Side-chain swaps in a minibinder against a molybdopterin synthase subunit

The target was the molybdopterin synthase sulfur carrier subunit from Planctomycetota.

Target sequence: MSDVRNIVRVQLFAAARDIAGREVVELEIVRPTEIATLRKQLLEMVPGLQPLANALLWAVNNEYVRDDRVVGPSDAVACFPPVSGG

Starting binder sequence: SSEEAEEKVLAALKKIRKEAKKKGLSGKELILELLKLKNKIESNEEFKDIVLILNVTVKYYFEKGYGDVEEVIEDIEESIIKEALRQLEKRQ

Backbone model:
Amino acid sequence: MSDVRNIVRVQLFAAARDIAGREVVELEIVRPTEIATLRKQLLEMVPGLQPLANALLWAVNNEYVRDDRVVGPSDAVACFPPVSGG
Amino acid sequence: SSEEAEEKVLAALKKIRKEAKKKGLSGKELILELLKLKNKIESNEEFKDIVLILNVTVKYYFEKGYGDVEEVIEDIEESIIKEALRQLEKRQ
Repeated sequence: MSDVRNIVRVQLFAAARDIAGREVVELEIVRPTEIATLRKQLLEMVPGLQPLANALLWAVNNEYVRDDRVVGPSDAVACFPPVSGG
Repeated sequence: SSEEAEEKVLAALKKIRKEAKKKGLSGKELILELLKLKNKIESNEEFKDIVLILNVTVKYYFEKGYGDVEEVIEDIEESIIKEALRQLEKRQ
């Protein structure tokens, strides 16, 4: 209906922050969006995260979430990889 | 201060690691100790990022199947260390 921009702010920690060179990445959405889609958008904006893509852990409002969690602009979103990979 | 808060949590994690080795804690028992730490500090805004790291990492290892005690603590300590380094960089 209205053409209002919606921004999801993704807080980056640990290696994700270091690789991106910034603490926050702002991703534009047009509707409530799954974490899986935000992951793709993040990787397009910060290609250096590609090697860590499937290892990234995601939080919404301080809760660990999986790829099917839907978020909007009012949600606090964060991600970072675990250090140990095996 | 935030750096003082991070130092306190790192000391607590080192204590938990030492106790886990001494008593031979299982991954489940370790997770319970880490949740006690999270609950103890979660009301203090200085610890908000640390609380997030603790909660997410603990939940990841719970869902993955409990990891080795050293692996879990090392992940959390390293992430907290990187946060502390970020804070030092911002002061320059």

All structures and binding effects described here were predicted by computation rather than measured.

Design 1. S79N/E83N altered helix 4 of the starting binder, where Ser79 grazed the target's Ala14 and Val83, and Glu83 formed a salt bridge with its Arg17. The pair was predicted to diminish binding sharply, and the starting binder remained the working design. No reliable pose emerged. Losing the charge opposite Arg17 was a plausible cause, as was crowding by the larger Asn79.

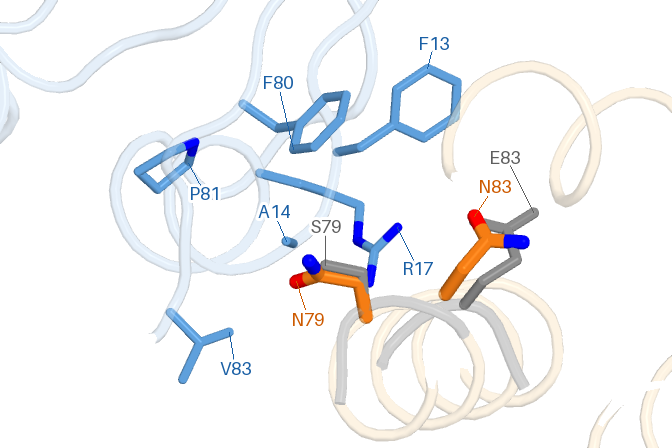
S79N/E83N laid onto the earlier pose near target Ala14, Arg17 and Val83, with old side chains gray, new ones orange and target residues blue. In every panel, a dashed line is a polar contact in that particular model; the text counts only contacts that most of the models share.

Design 2. R86F replaced a helix 4 arginine that lay against the target's Arg17, bringing like charges together. This swap was expected to enhance affinity and entered the working design. Phe86 rested on target Arg17 and Glu23, probably relieving repulsion while covering the nonpolar stems of those side chains. Elsewhere, binder Tyr60, Glu74 and Ser79 gained packing contacts, while Asp75 lost its hydrogen bonding to target Ser84.

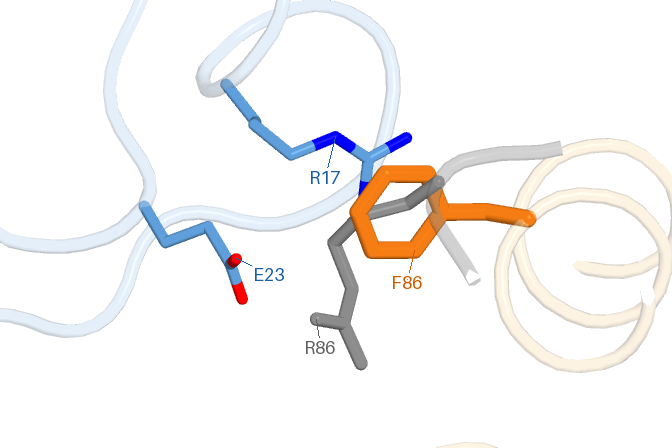
R86F beside target Arg17 and Glu23.

Design 3. N55R/T57I changed binder helix 3, where Asn55 hydrogen-bonded to the backbone of target Asn62 and Thr57 scarcely reached target Phe80. The combination was computed to be favorable, and both swaps were kept. Arg55 preserved the backbone bond, and Ile57 settled against Phe80. A nonpolar side chain probably suited that aromatic ring better than threonine did, although neither swap was tried alone.

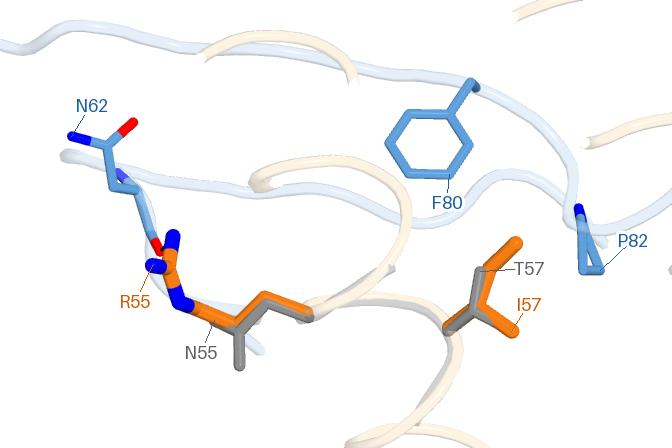
N55R/T57I with target Asn62, Phe80 and Pro82.

Design 4. Y60W/E83K enlarged one binder residue and reversed the charge of another. Tyr60 lay against target Leu57 and Tyr64, while Glu83 by now touched the target's Phe13, hydrogen-bonded to its Ala14 backbone and paired with its Arg17. Affinity was expected to be greatly reduced, so the working design stood. The complex could not be modelled with confidence. Lysine may have repelled Arg17, or tryptophan may have been too bulky.

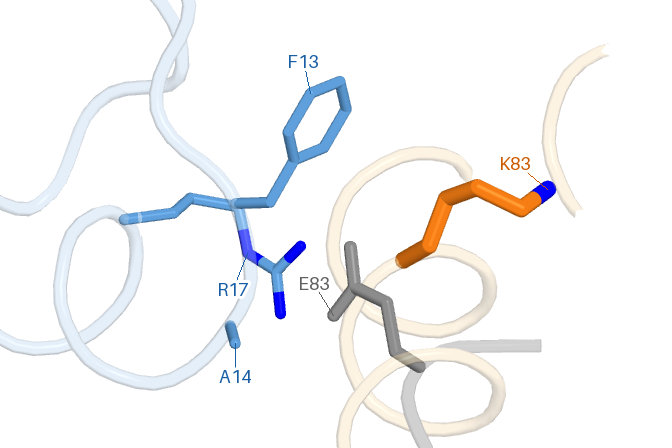
E83K overlaid on the earlier pose, with target Phe13, Ala14 and Arg17.

Design 5. K59Q removed the charge from a helix 3 residue that leaned on target Tyr64. Predicted binding was essentially unchanged, and the swap was not adopted. Gln59 kept the packing and added a hydrogen bond to the Tyr64 backbone. Such a bond may only have repaid the cost of taking its polar groups out of water.

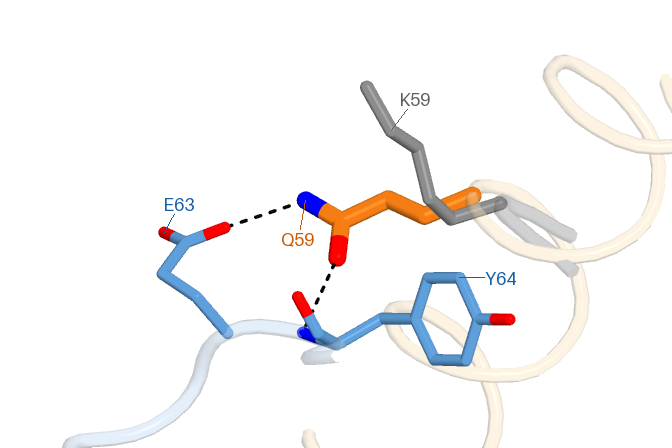
K59Q beside target Glu63 and Tyr64.

Design 6. D49E/K90R lengthened two binder side chains while preserving their charges. Asp49, in helix 3, touched target Phe13, and Lys90, in helix 4, formed a salt bridge with target Glu23. The result was computed to be highly unfavorable and was discarded. With no dependable pose, neither swap could be singled out, but retaining charge was evidently not enough, so length or shape probably mattered.

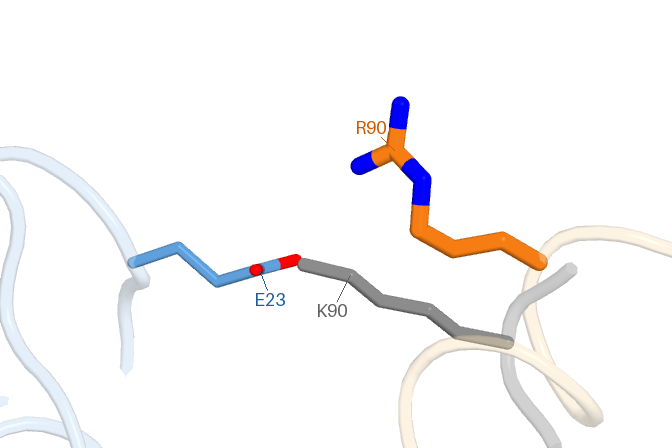
K90R placed on the earlier pose near target Glu23.

Design 7. D49W put a large aromatic ring where the binder's aspartate had touched target Phe13. It was predicted to diminish binding severely and was dropped. Trp49 still contacted Phe13, so the contacts did not explain the loss. The site may have favored a small polar residue despite its aromatic neighbor.

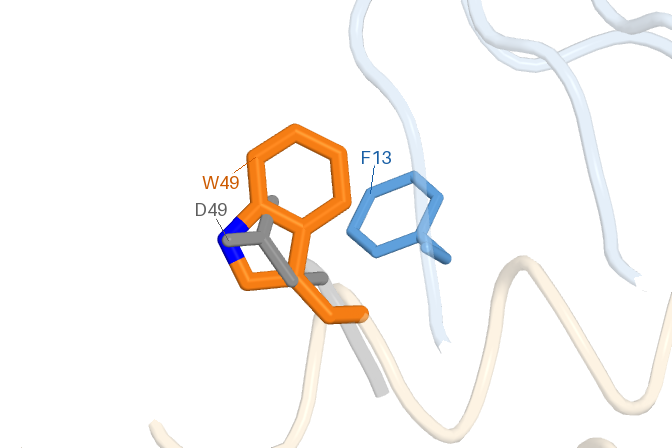
D49W next to target Phe13.

Design 8. D49G/E83Q removed two binder carboxylates: that of Asp49, beside target Phe13, and that of Glu83, which engaged target Phe13, Ala14 and Arg17. The swaps were expected to reduce affinity greatly, and neither was retained. No trustworthy pose was found. Glutamine could not supply the salt bridge to Arg17, while glycine offered no side chain for packing and may have loosened helix 3.

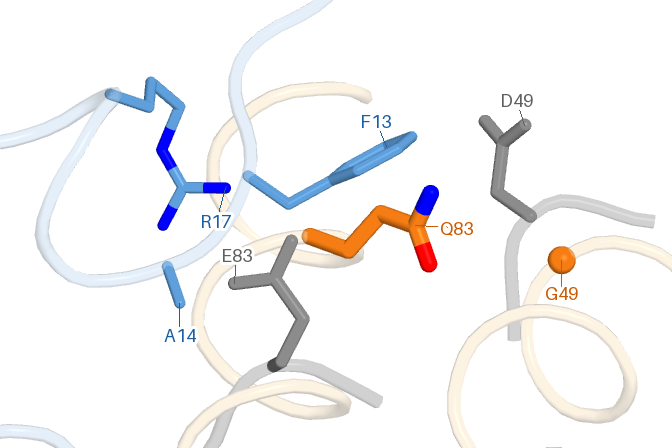
D49G/E83Q laid onto the earlier pose, with target Phe13, Ala14 and Arg17.

Design 9. D49N/K59Q placed neutral amides at the binder positions touching target Phe13 and Tyr64, respectively. The computed effect was about neutral, leaving the working design as it was. Asn49 stayed against Phe13, and Gln59 again bonded to the Tyr64 backbone. Since K59Q alone had also been neutral, size appeared to matter more than charge at position 49.

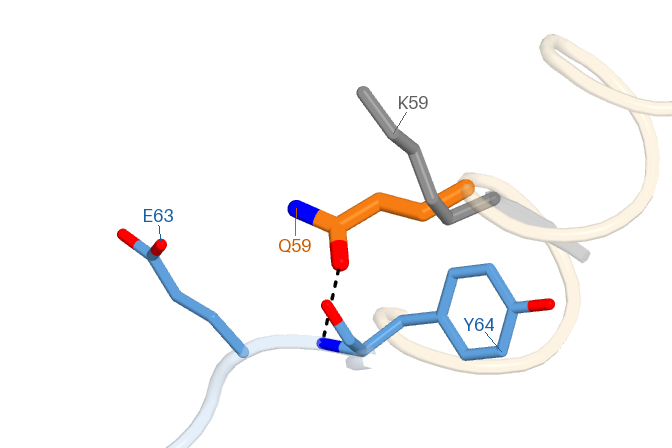
The K59Q swap with target Glu63 and Tyr64.

Design 10. K59Q/E71D changed the lysine resting on target Tyr64 and shortened a helix 4 glutamate that had no persistent target contact. Together they were predicted to boost binding, and both joined the working design. Gln59 now hydrogen-bonded to target Glu63 as well as to the Tyr64 backbone, whereas Asp71 found no steady partner. Given the neutral result for K59Q alone, the gain presumably came from E71D or from the combination.

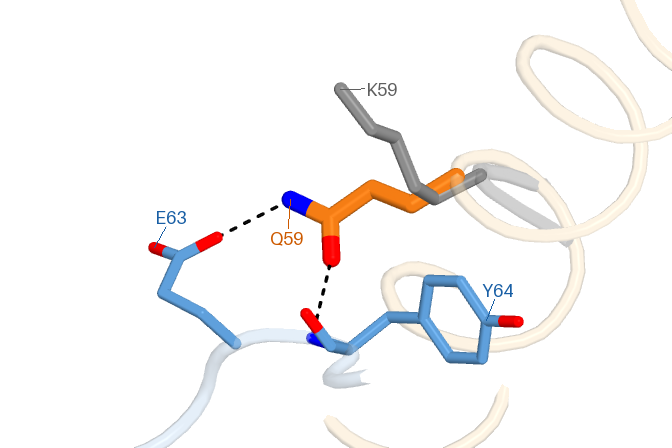
K59Q near Glu63 and Tyr64 of the target.

Design 11. E83K/F86L altered two helix 4 residues flanking target Arg17. Glu83 also engaged the target's Phe13 and Ala14, and Phe86 its Glu23. This design was computed to be strongly unfavorable and was set aside. It gave no reliable pose. Every design that replaced Glu83 had fared similarly, suggesting a need for the salt bridge to Arg17, although each carried a second swap.

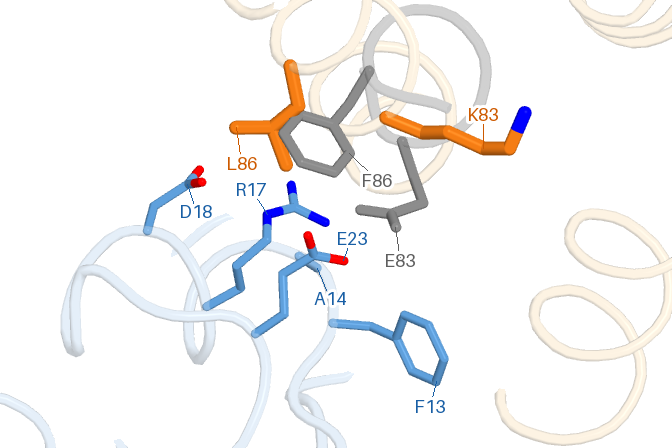
E83K/F86L overlaid on the earlier pose near target Phe13, Ala14, Arg17 and Glu23.

Design 12. R55E/K90R changed the binder arginine bonded to the backbone of target Asn62 and the lysine paired with target Glu23. A large reduction in affinity was expected, and the working design was kept. The binder could not be placed with confidence. Glu55 may have been repelled by the target's nearby Glu63, but K90R, shared with design 6, was also suspect.

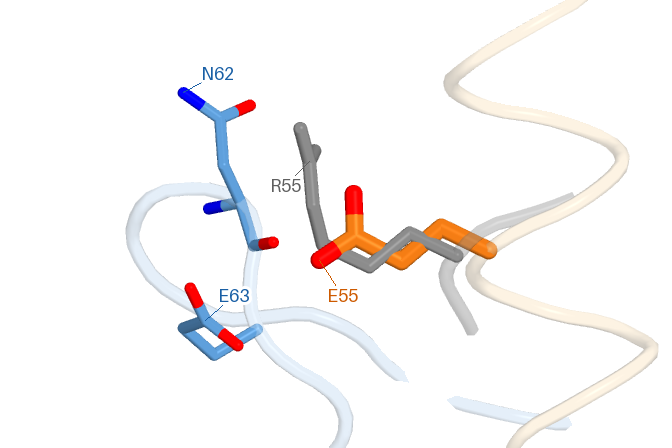
R55E placed on the earlier pose beside target Asn62 and Glu63.

Design 13. D49I/S79N replaced binder Asp49, against target Phe13, and Ser79, then against target Val83. Binding was predicted to be greatly diminished, so neither swap went forward. Again there was no dependable pose. As in design 1, asparagine may have overfilled the space at position 79, although branched, nonpolar isoleucine could also have suited position 49 poorly.

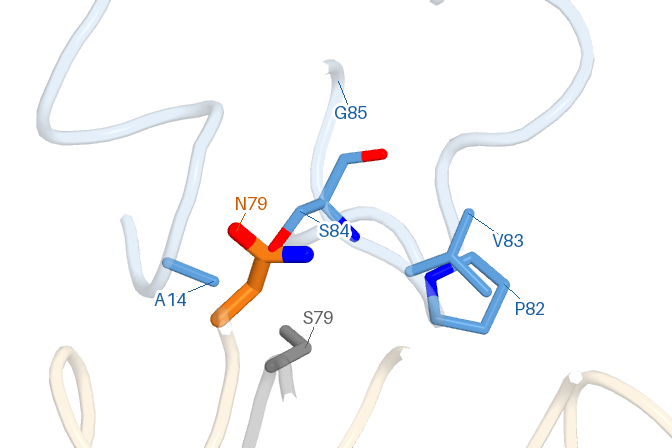
S79N laid onto the earlier pose among target Ala14, Pro82, Val83 and Ser84.

Design 14. K64R/D75S changed a helix 3 lysine with no lasting target contact and a helix 4 aspartate that touched target Val83. The pair was expected to enhance affinity and was carried into the working design. Ser75 hydrogen-bonded to the backbone of target Pro82, while Arg64 still lacked a steady partner. Binder Tyr60 gained contact with target Pro82 and binder Glu78 bonded to target Ser84, though Gln59 lost its bond to target Glu63. The smaller serine may have let the target's C-terminal tail settle closer, but its effect was not isolated.

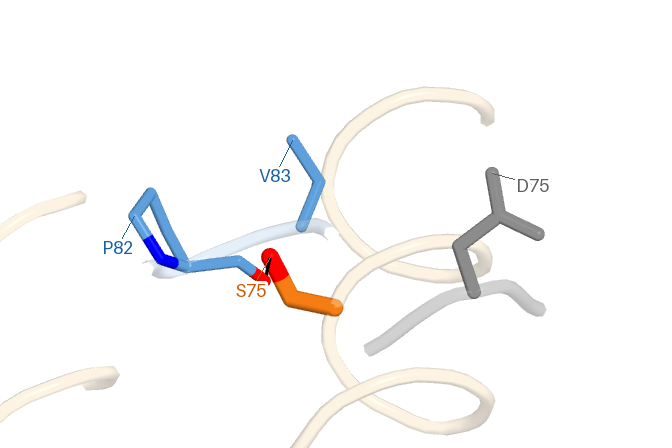
D75S with target Pro82 and Val83, the old binder laid onto the new pose.

Design 15. E78D/K82M altered binder helix 4. Glu78 lay against the target's Val83 and bonded to its Ser84, while Lys82 touched its Ala14 and formed a salt bridge with its Asp18. The swaps were computed to be very unfavorable and were rejected. Asp78 kept the hydrogen bond but lost its packing, and Met82 kept the Ala14 contact without the salt bridge. Binder Ile57, Tyr60 and Glu74 also lost contact with the target's tail. Either the missing charge pair or the looser tail could have been responsible.

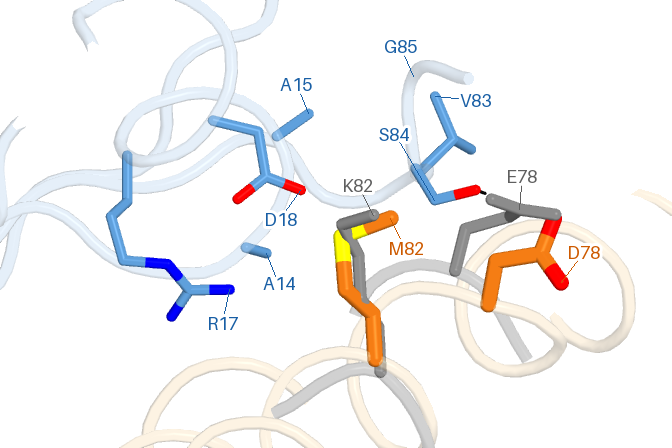
E78D/K82M with target Ala14, Asp18, Val83 and Ser84.

Design 16. D49N alone converted the binder aspartate beside target Phe13 into its amide. Expected affinity stayed about the same, as did the working design. Asn49 maintained the Phe13 contact, supporting the inference that this position did not need a charge.

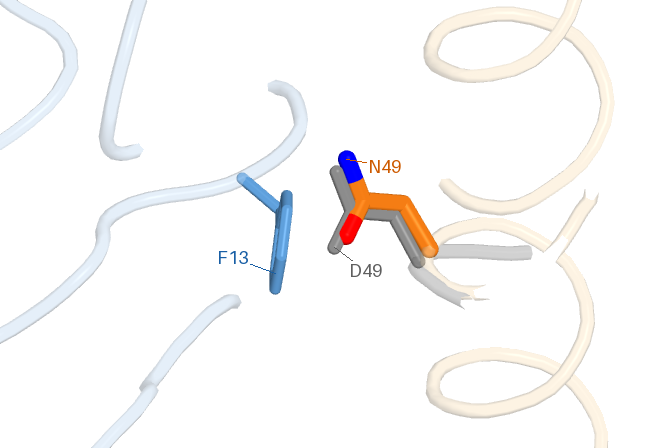
D49N beside target Phe13.

The best binder overall was design 14, which carried N55R/T57I/K59Q/K64R/E71D/D75S/R86F. These swaps were predicted to boost binding greatly over the start, and the interface was modelled with confidence.

Final binder sequence: SSEEAEEKVLAALKKIRKEAKKKGLSGKELILELLKLKNKIESNEEFKDIVLILRVIVQYYFERGYGDVEDVIESIEESIIKEALFQLEKRQ

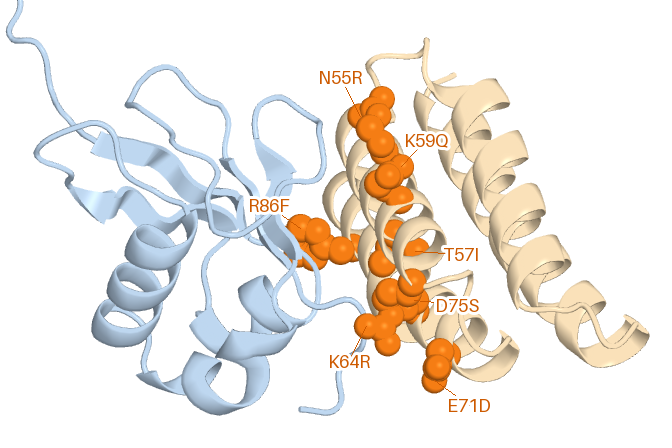
The final complex, with the target pale blue, the binder pale orange and side chains that differ from the start as orange spheres.

Along binder helix 3, the predictions favored nonpolar or aromatic side chains at positions 52, 53, 56, 57 and 60, covering the target's Phe13, Leu57, Tyr64, Phe80 and Pro82. Polar residues bordered this patch: Arg55 bonded to target Asn62, Gln59 leaned on target Tyr64, and binder Glu63 paired with target Arg66. Position 49 accepted aspartate or asparagine.

Along helix 4, they favored complementary charges, with Lys82, Glu83 and Lys90 facing the target's Asp18, Arg17 and Glu23, and a phenylalanine at position 86. Small serines at 75 and 79 bonded to the backbone of the target's tail, while the longer Glu78 reached its Ser84. The predictions argued against tryptophan at 49 and arginine at 86. Less certainly, because the swaps came in pairs, they also disfavored replacing Glu83 or Lys82, shortening Glu78, and enlarging Ser79 or Lys90.